# Side-chain swaps in a nanobody against a 2OG-Fe dioxygenase

The target is a 2OG-Fe dioxygenase from Bacillales, or possibly one domain of it.

Target sequence: MKVLHKRHLLEEKGYSRFHLAEEITDLDVDLYLKALEKEFENLPIDPYAVNKNRYRRYSRAIIMPWSKKIEWLPNYHLNGTPVCEYFQGRFNREYLEDYRAFAPLSDAVKANPLLHRIIQYDFEMTFWDDRELILPIHVGVHFVKMLAETDQDQSVASPDHIHQDGEPFTFVHLIARRNVAGGINTIATTECAGKRREEVDEQLIIEEFELKEPLESYGVCDKMVSHYVSAVKKGPDAVPGERSAILIDYTPLITCLN

Starting nanobody: QLQLVETGGGLVKPGGSLRLSCVVSGFTVSKLWLAWVRQAPGKELEWVSSISARADQAYYEDSVKGRFTISTDNAKNTLYLQMSSLKPEDTAVYYCARLYDFAVDDPNDPTHWGQGTQVTVSS

This is the structural model for those sequences.
Amino acid sequence: MKVLHKRHLLEEKGYSRFHLAEEITDLDVDLYLKALEKEFENLPIDPYAVNKNRYRRYSRAIIMPWSKKIEWLPNYHLNGTPVCEYFQGRFNREYLEDYRAFAPLSDAVKANPLLHRIIQYDFEMTFWDDRELILPIHVGVHFVKMLAETDQDQSVASPDHIHQDGEPFTFVHLIARRNVAGGINTIATTECAGKRREEVDEQLIIEEFELKEPLESYGVCDKMVSHYVSAVKKGPDAVPGERSAILIDYTPLITCLN
Amino acid sequence: QLQLVETGGGLVKPGGSLRLSCVVSGFTVSKLWLAWVRQAPGKELEWVSSISARADQAYYEDSVKGRFTISTDNAKNTLYLQMSSLKPEDTAVYYCARLYDFAVDDPNDPTHWGQGTQVTVSS
């Protein structure tokens, strides 16, 4: 795995853009990327976004900071169906209504060498307090497809405003982009969080860009920037618009002595 | 309200065995991600083993694989670390720790450590 100074950019600016095909050179990226693309063909509808044309799988792993070894966490079973629970807010256990349960990644995807290398590469870009590194780091892995089948359709990220996610680090890796209008990424100052993109002063926009090529990527340090992706709409061709990406987040397992 | 109390440490000869216990109060052990962490004299804290909520997966640092077994007993609300084939380098204070789990955790509850139990492996 190459160690790149992209970590310094993430630490200094709160975000970093990169292209994994340029960074991962010691395995057959095209072969394993095709295997990842295949998972997106069979993503189930996001049950929390049925009318928003979004499809999703989610699984959790841990990464050991000292060895970079990855272990996938087991699924929970709901009425005999495997699911993986995702929880984005912080609250006491009396308020568990905000968790979401998604279909897990397939076993083939969990074993994919490219996915493992991506998780390790992204982790090496993260930066932590020394005490956060004495335990495994939680890794959330989302496969998200945004689809627009007709000219009236659009697919939106949730939320539809500039935001911060809560997880210390989040990475986005484009897998497929076909016949898309929109899907523009915005990096903004943190004071923009909670505002619609059109409401903010352009001087507070740090960068706007499209992810265009497979494995074109960016990472954010959640406390330093806010971010947004605009709605995915169908482009001019007669086929559906599709933007498919892998999202990876990192959360420490924090412990205190005393 | 959450409390973790370790017991079962002691002096043991190389090749011997010990079972550490961590009694959990204030929360149900099957709803927690739990870990054993150790600190040898003059060294940094070191992760030893973790067990997922509902005890369906166990994870081990490479140096203890095949020698240590992590488990829970729901009836006693207790986490265990069964240690076998002990070596002098296993000498440490062993701590039981609760890990944050997005699926079940109240984010306002702090992660907790026990007080530790001393394990000494010596001739």

All structures and binding effects here are computed, not measured, and may be mistaken.

## A103D

A103D (numbered sequentially along the chain) likely disfavors complex formation. The binder's Ala103, in CDR3, lies just within reach of target Arg60, Glu85 and Phe87. The aspartate variant yields no reliable structure, so repulsion from Glu85 is only a possible cause. The starting nanobody remains the template, the best design so far and the basis for the next variant.

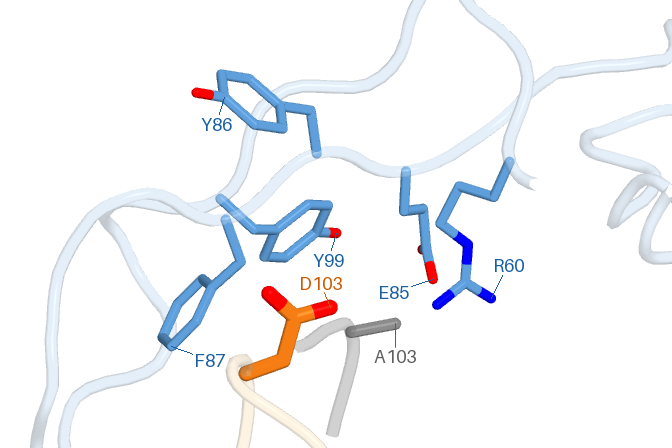
A103D laid onto the template's pose, with the old side chain gray, the new one orange, and target residues including Arg60, Glu85 and Phe87 blue. These views use one predicted model apiece and draw its polar contacts as dashes; the text goes by what most predictions agree on, which may be fewer bonds.

## Q57H

On this prediction, Q57H would make binding stronger. Glutamine and histidine at this CDR2 position both rest against target Pro74. Since the partner is unchanged, the gain may come from fit: a flat imidazole can cover a proline ring and has less flexibility to lose. His57 joins the template.

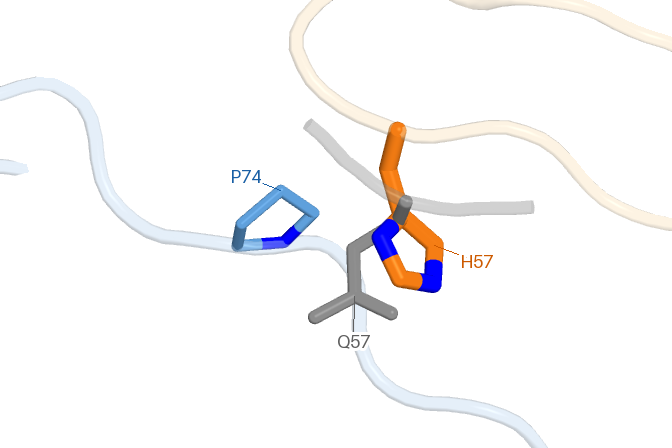
Q57H beside target Pro74.

## Y100W

The binder carrying Y100W is predicted to underperform the template. In CDR3, Tyr100 lies against target Thr251, Leu253 and Thr255 and shares a backbone hydrogen bond with Leu253. Tryptophan keeps that bond and the Thr255 contact, but trades packing against Thr251 and Leu253 for Pro252. The larger ring apparently fits this stretch less well, and Tyr100 stays.

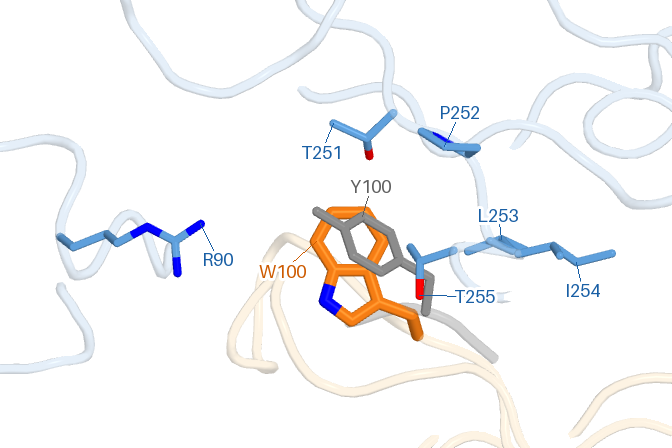
Y100W with target Arg90 and the stretch from Thr251 to Thr255.

## F102P

What F102P does to modelled binding is strengthen it. The CDR3 phenylalanine spreads across target Phe87, Gln88, Gly166, Glu167 and Thr251, whereas proline meets only His138 and Thr251. Elsewhere, binder Trp33 gains target His138, and binder Trp113 loses target Leu257. Proline restricts the backbone, so a better-organized loop may outweigh the lost aromatic surface. Pro102 is carried forward.

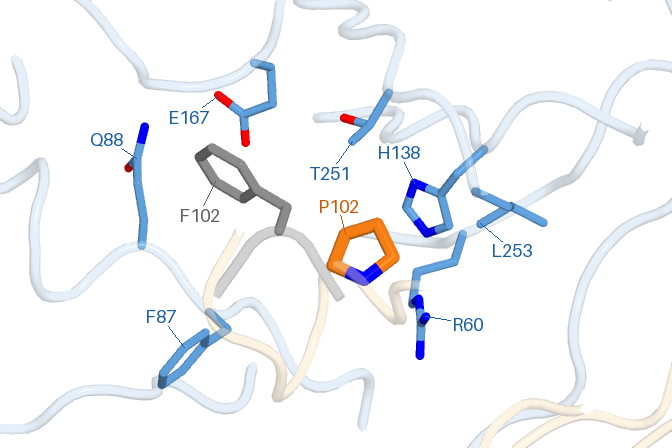
F102P among target residues including Phe87, His138 and Thr251.

## P110Y

P110Y likely disfavors complex formation by a wide margin. Pro110, late in the binder's CDR3, only grazes target Thr255 and Cys256, and with tyrosine the complex cannot be modelled reliably. Such light contacts do not explain so large a loss, though the ring may be hard to accommodate. The swap is dropped.

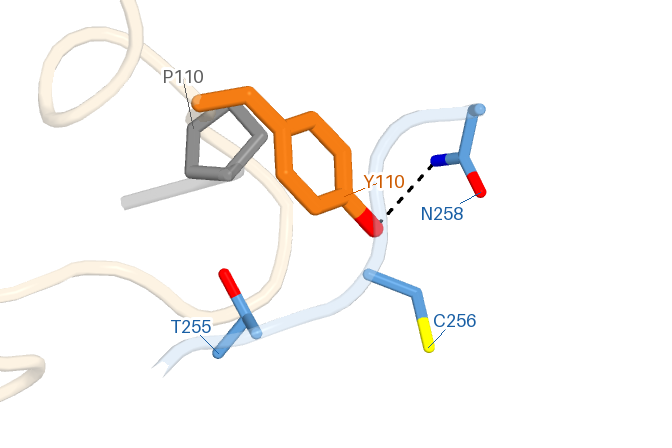
P110Y near target Thr255, Cys256 and Asn258.

## P110I

On this prediction, P110I would weaken binding. Isoleucine skims target Thr255 and Asn258, where proline skims Thr255 and Cys256. The branched hydrocarbon thus finds no firm packing, which suggests that added hydrophobic surface has little to offer here. The template is unchanged.

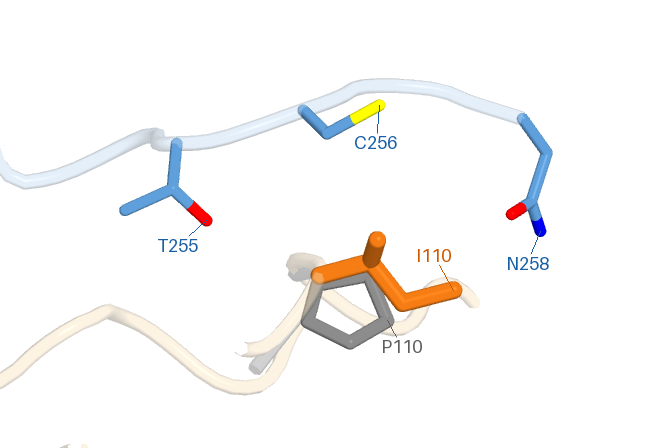
P110I near target Thr255, Cys256 and Asn258.

## V104F and P110Y

With V104F and P110Y together, the binder is expected to fall far short of the template. Its Val104, also in CDR3, makes glancing contact with target Phe87, as Pro110 does with target Thr255 and Cys256. No dependable pose emerges after the swaps. P110Y alone produces a similar loss, so little can be concluded about Phe104. Neither is kept.

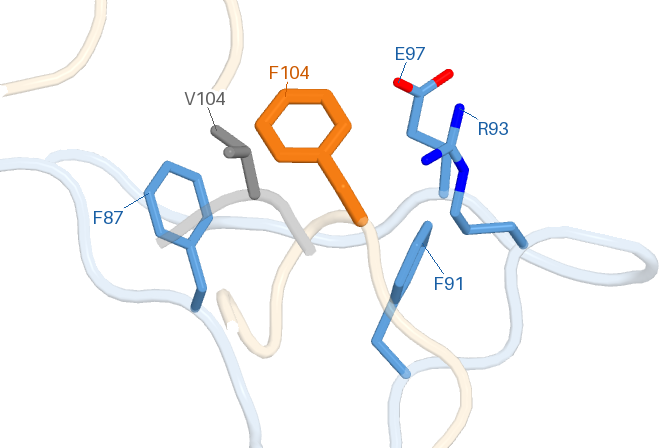
V104F with target Phe87, Phe91, Arg93 and Glu97.

## L99I and P110A

What L99I and P110A do to predicted binding is weaken it greatly. Leu99 of CDR3 nestles against target Leu135 and Leu253, while the binder's Pro110 has only marginal contacts. The variant cannot be placed confidently on the target. Moving the leucine's branch point could spoil a hydrophobic fit, and removing proline could loosen the loop, but the effects cannot be separated. Both swaps are set aside.

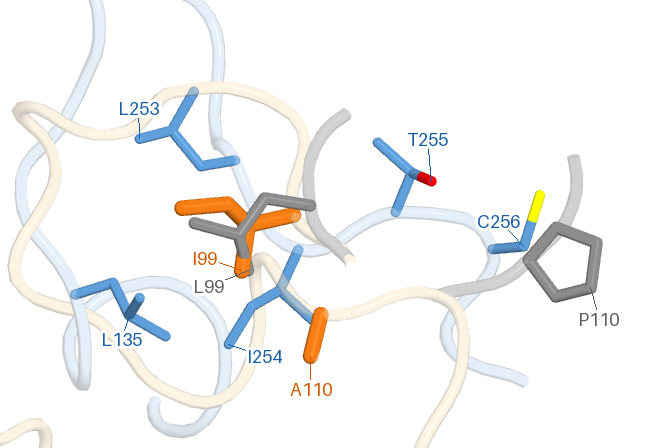
L99I and P110A laid onto the template's pose, near target residues including Leu135, Leu253 and Cys256.

## R54H

R54H likely leaves complex formation about the same. Arg54 in CDR2 leans on target Tyr76, which the shorter histidine scarcely reaches. That contact appears to contribute little, and the template retains arginine.

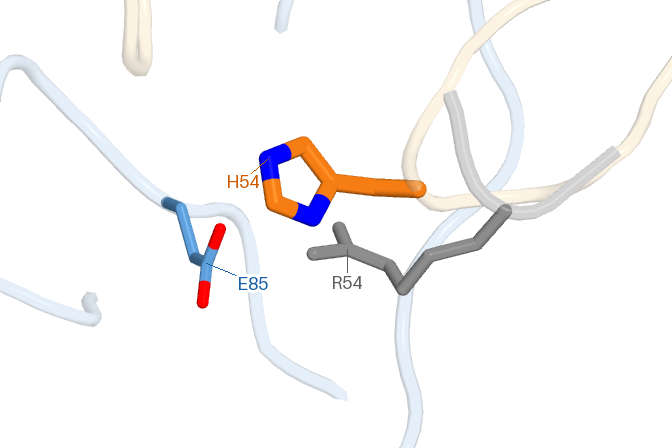
R54H near target Glu85, with the old binder laid onto the new pose.

## P110E

On this prediction, P110E would make binding stronger. Glutamate settles against target Cys256, which proline only brushes. Unlike tyrosine or isoleucine, it offers a slender, flexible stem that may pack while its polar end stays in water. No salt bridge appears, so the gain cannot be assigned to charge pairing. Glu110 enters the template.

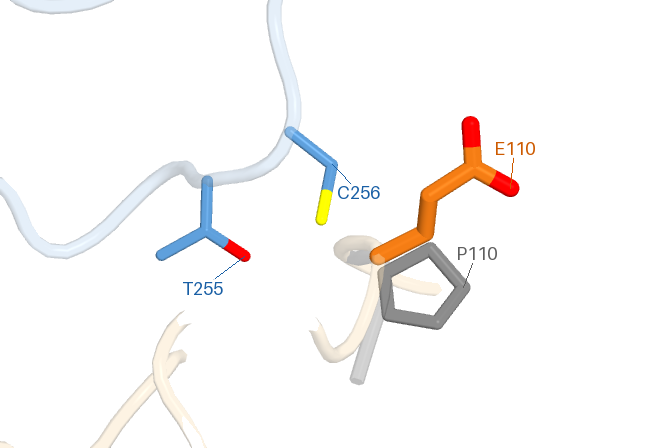
P110E beside target Thr255 and Cys256.

## S52I and V104Y

The binder carrying S52I and V104Y is predicted to outperform the template. In CDR2, Ser52 has no consistent partner, whereas isoleucine reaches target Leu73, a natural hydrophobic match. In CDR3, Val104 contacts target Arg93 in this template; tyrosine instead lies against target Glu85 and Leu96 and hydrogen-bonds to Glu85. The binder's Arg54 meanwhile loses a salt bridge to that glutamate. Either swap or both could supply the gain, and both are carried forward.

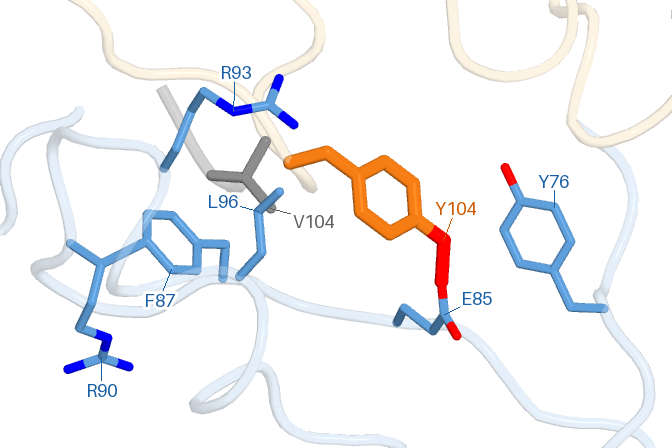
V104Y among target residues including Glu85, Arg93 and Leu96.

## D109Y

What D109Y does to computed binding is leave it essentially as is. This CDR3 residue hydrogen-bonds to target Thr255 through its backbone, which either side chain permits. Binder Ala55 gains contact with target Pro74 and binder Thr111 gains a hydrogen bond to Thr255, while binder Glu110 loses target Cys256. These shifts may offset one another. Asp109 stays.

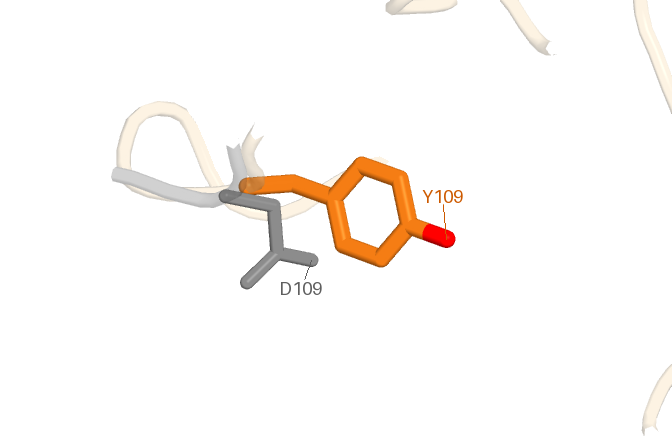
D109Y, with no target residue close enough to be drawn.

## P107F and E110Y

P107F with E110Y likely disfavors complex formation severely. The template's CDR3 sets Pro107 against target Phe91 and Glu110 against target Cys256, but the variant has no trustworthy pose. Tyr110 is the natural suspect given its earlier showing, although this pair does not isolate it. Neither swap is adopted.

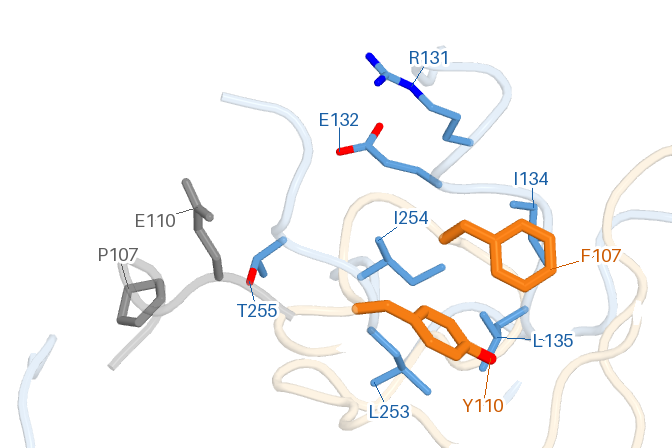
P107F and E110Y laid onto the template's pose, with target residues including Ile134, Leu135, Ile254 and Thr255.

## F27M and R54K

On this prediction, F27M and R54K would make binding little different. Position 27, in CDR1, has no lasting target contact with either side chain. At binder position 54, lysine preserves arginine's positive charge and its contact with target Tyr76. Binder Glu110 slips off target Cys256 without evident net cost. The template stands.

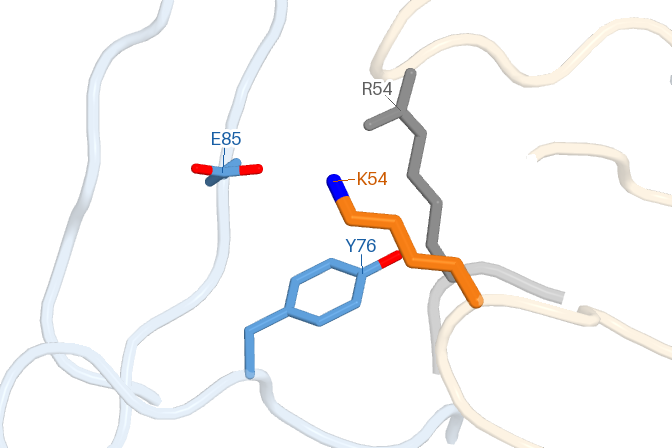
R54K with target Tyr76 and Glu85.

## P107F and E110T

The binder carrying P107F and E110T is expected to roughly match the template. Phenylalanine keeps the contact with target Phe91 and adds Arg90, while threonine maintains the packing against target Cys256. This variant differs from the P107F and E110Y pair only at position 110, which ties that pair's large loss to tyrosine. With no clear gain, Pro107 and Glu110 remain.

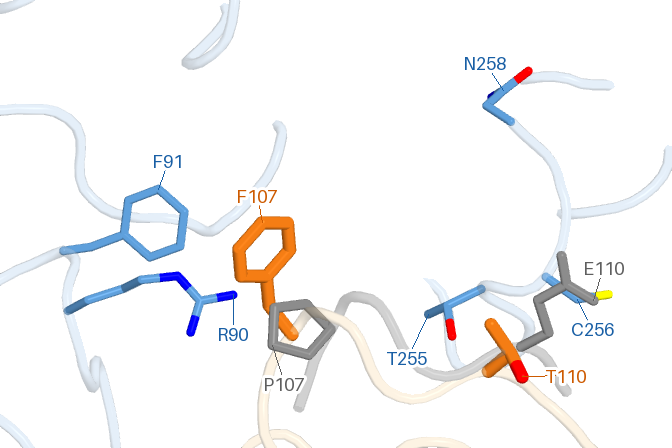
P107F and E110T with target residues including Arg90, Phe91 and Cys256.

## Y104F and E110R

What Y104F and E110R do to modelled binding is leave it about level. Phenylalanine gives up the hydrogen bond to target Glu85 and the contact with Leu96, lying instead among target Tyr76, Glu85 and Tyr99. Arginine loses target Cys256 and only grazes Thr255. Unless the swaps compensate for each other, neither the hydroxyl at 104 nor the negative charge at 110 seems essential. The template is retained.

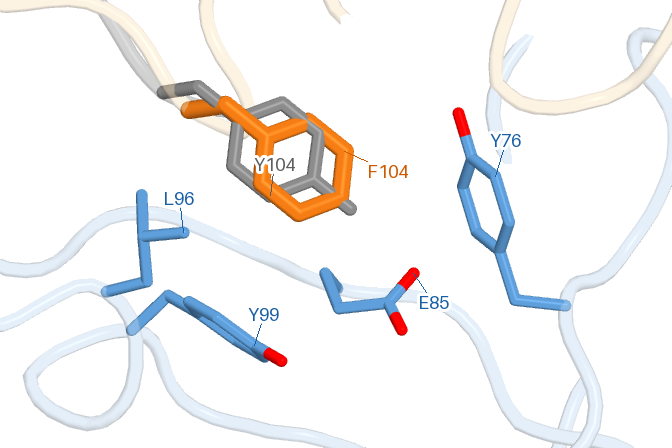
Y104F among target Tyr76, Glu85, Leu96 and Tyr99.

## Y59F and P107A

Y59F and P107A likely leave complex formation largely unaffected. In CDR2, phenylalanine keeps tyrosine's contact with target Ile62 and adds Glu71 and Leu73. In CDR3, alanine loses proline's contact with target Phe91 and just reaches Arg90. A gain may cancel a loss, or both swaps may be neutral. Neither is carried forward.

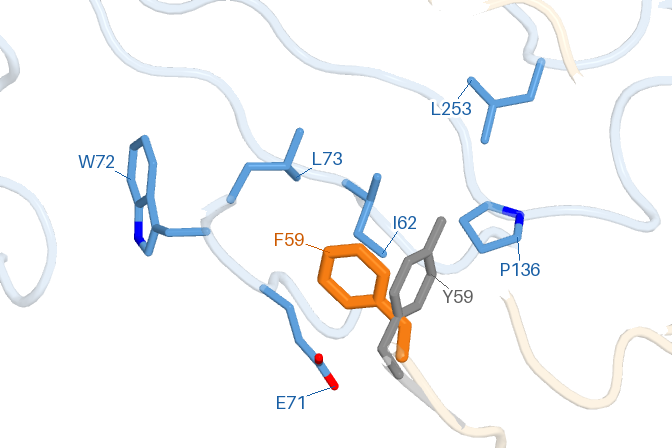
Y59F among target residues including Ile62, Glu71 and Leu73.

## The resulting binder and the target's preferences

The best design combines S52I, Q57H, F102P, V104Y and P110E. It has a confidently modelled interface and is predicted to bind far better than the starting nanobody.

Final sequence: QLQLVETGGGLVKPGGSLRLSCVVSGFTVSKLWLAWVRQAPGKELEWVSSIIARADHAYYEDSVKGRFTISTDNAKNTLYLQMSSLKPEDTAVYYCARLYDPAYDDPNDETHWGQGTQVTVSS

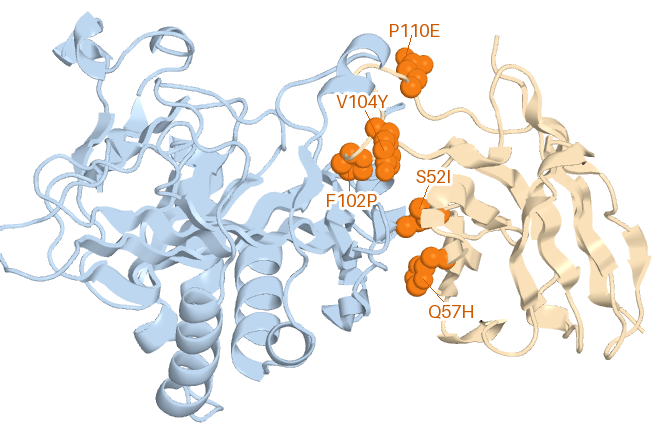
The whole final complex, with the target pale blue, the binder pale orange and the side chains that differ from the start as orange spheres.

The predictions favor a broad hydrophobic interface supported by polar pairs. Binder Trp33, Ile52 and Tyr59 cover the target's Ile62 and Leu73 patch, while framework Leu45 meets target Ile134 and framework Trp47 covers target Met64, Trp66, Leu135 and Pro136. Binder Asp101 and Asp62 form salt bridges with target Arg60 and Lys69, respectively. Most of these roles rest on modelled contacts alone. At binder position 57, histidine is favored over glutamine; in the final model it lies against target Pro74 and hydrogen-bonds to Glu71.

In CDR3, the predictions favor keeping Leu99 and Tyr100 against target Leu253, with proline at 102 and alanine at 103. An aromatic ring at 104 does well in combination with Ile52. Position 110 appears to suit polar, nonaromatic side chains: glutamate improves on proline, and threonine and arginine are tolerated in paired swaps. Binder positions 54, 107 and 109 seem more permissive. The predictions argue against tryptophan at 100, aspartate at 103, the L99I and P110A pair, and isoleucine or, above all, tyrosine at 110.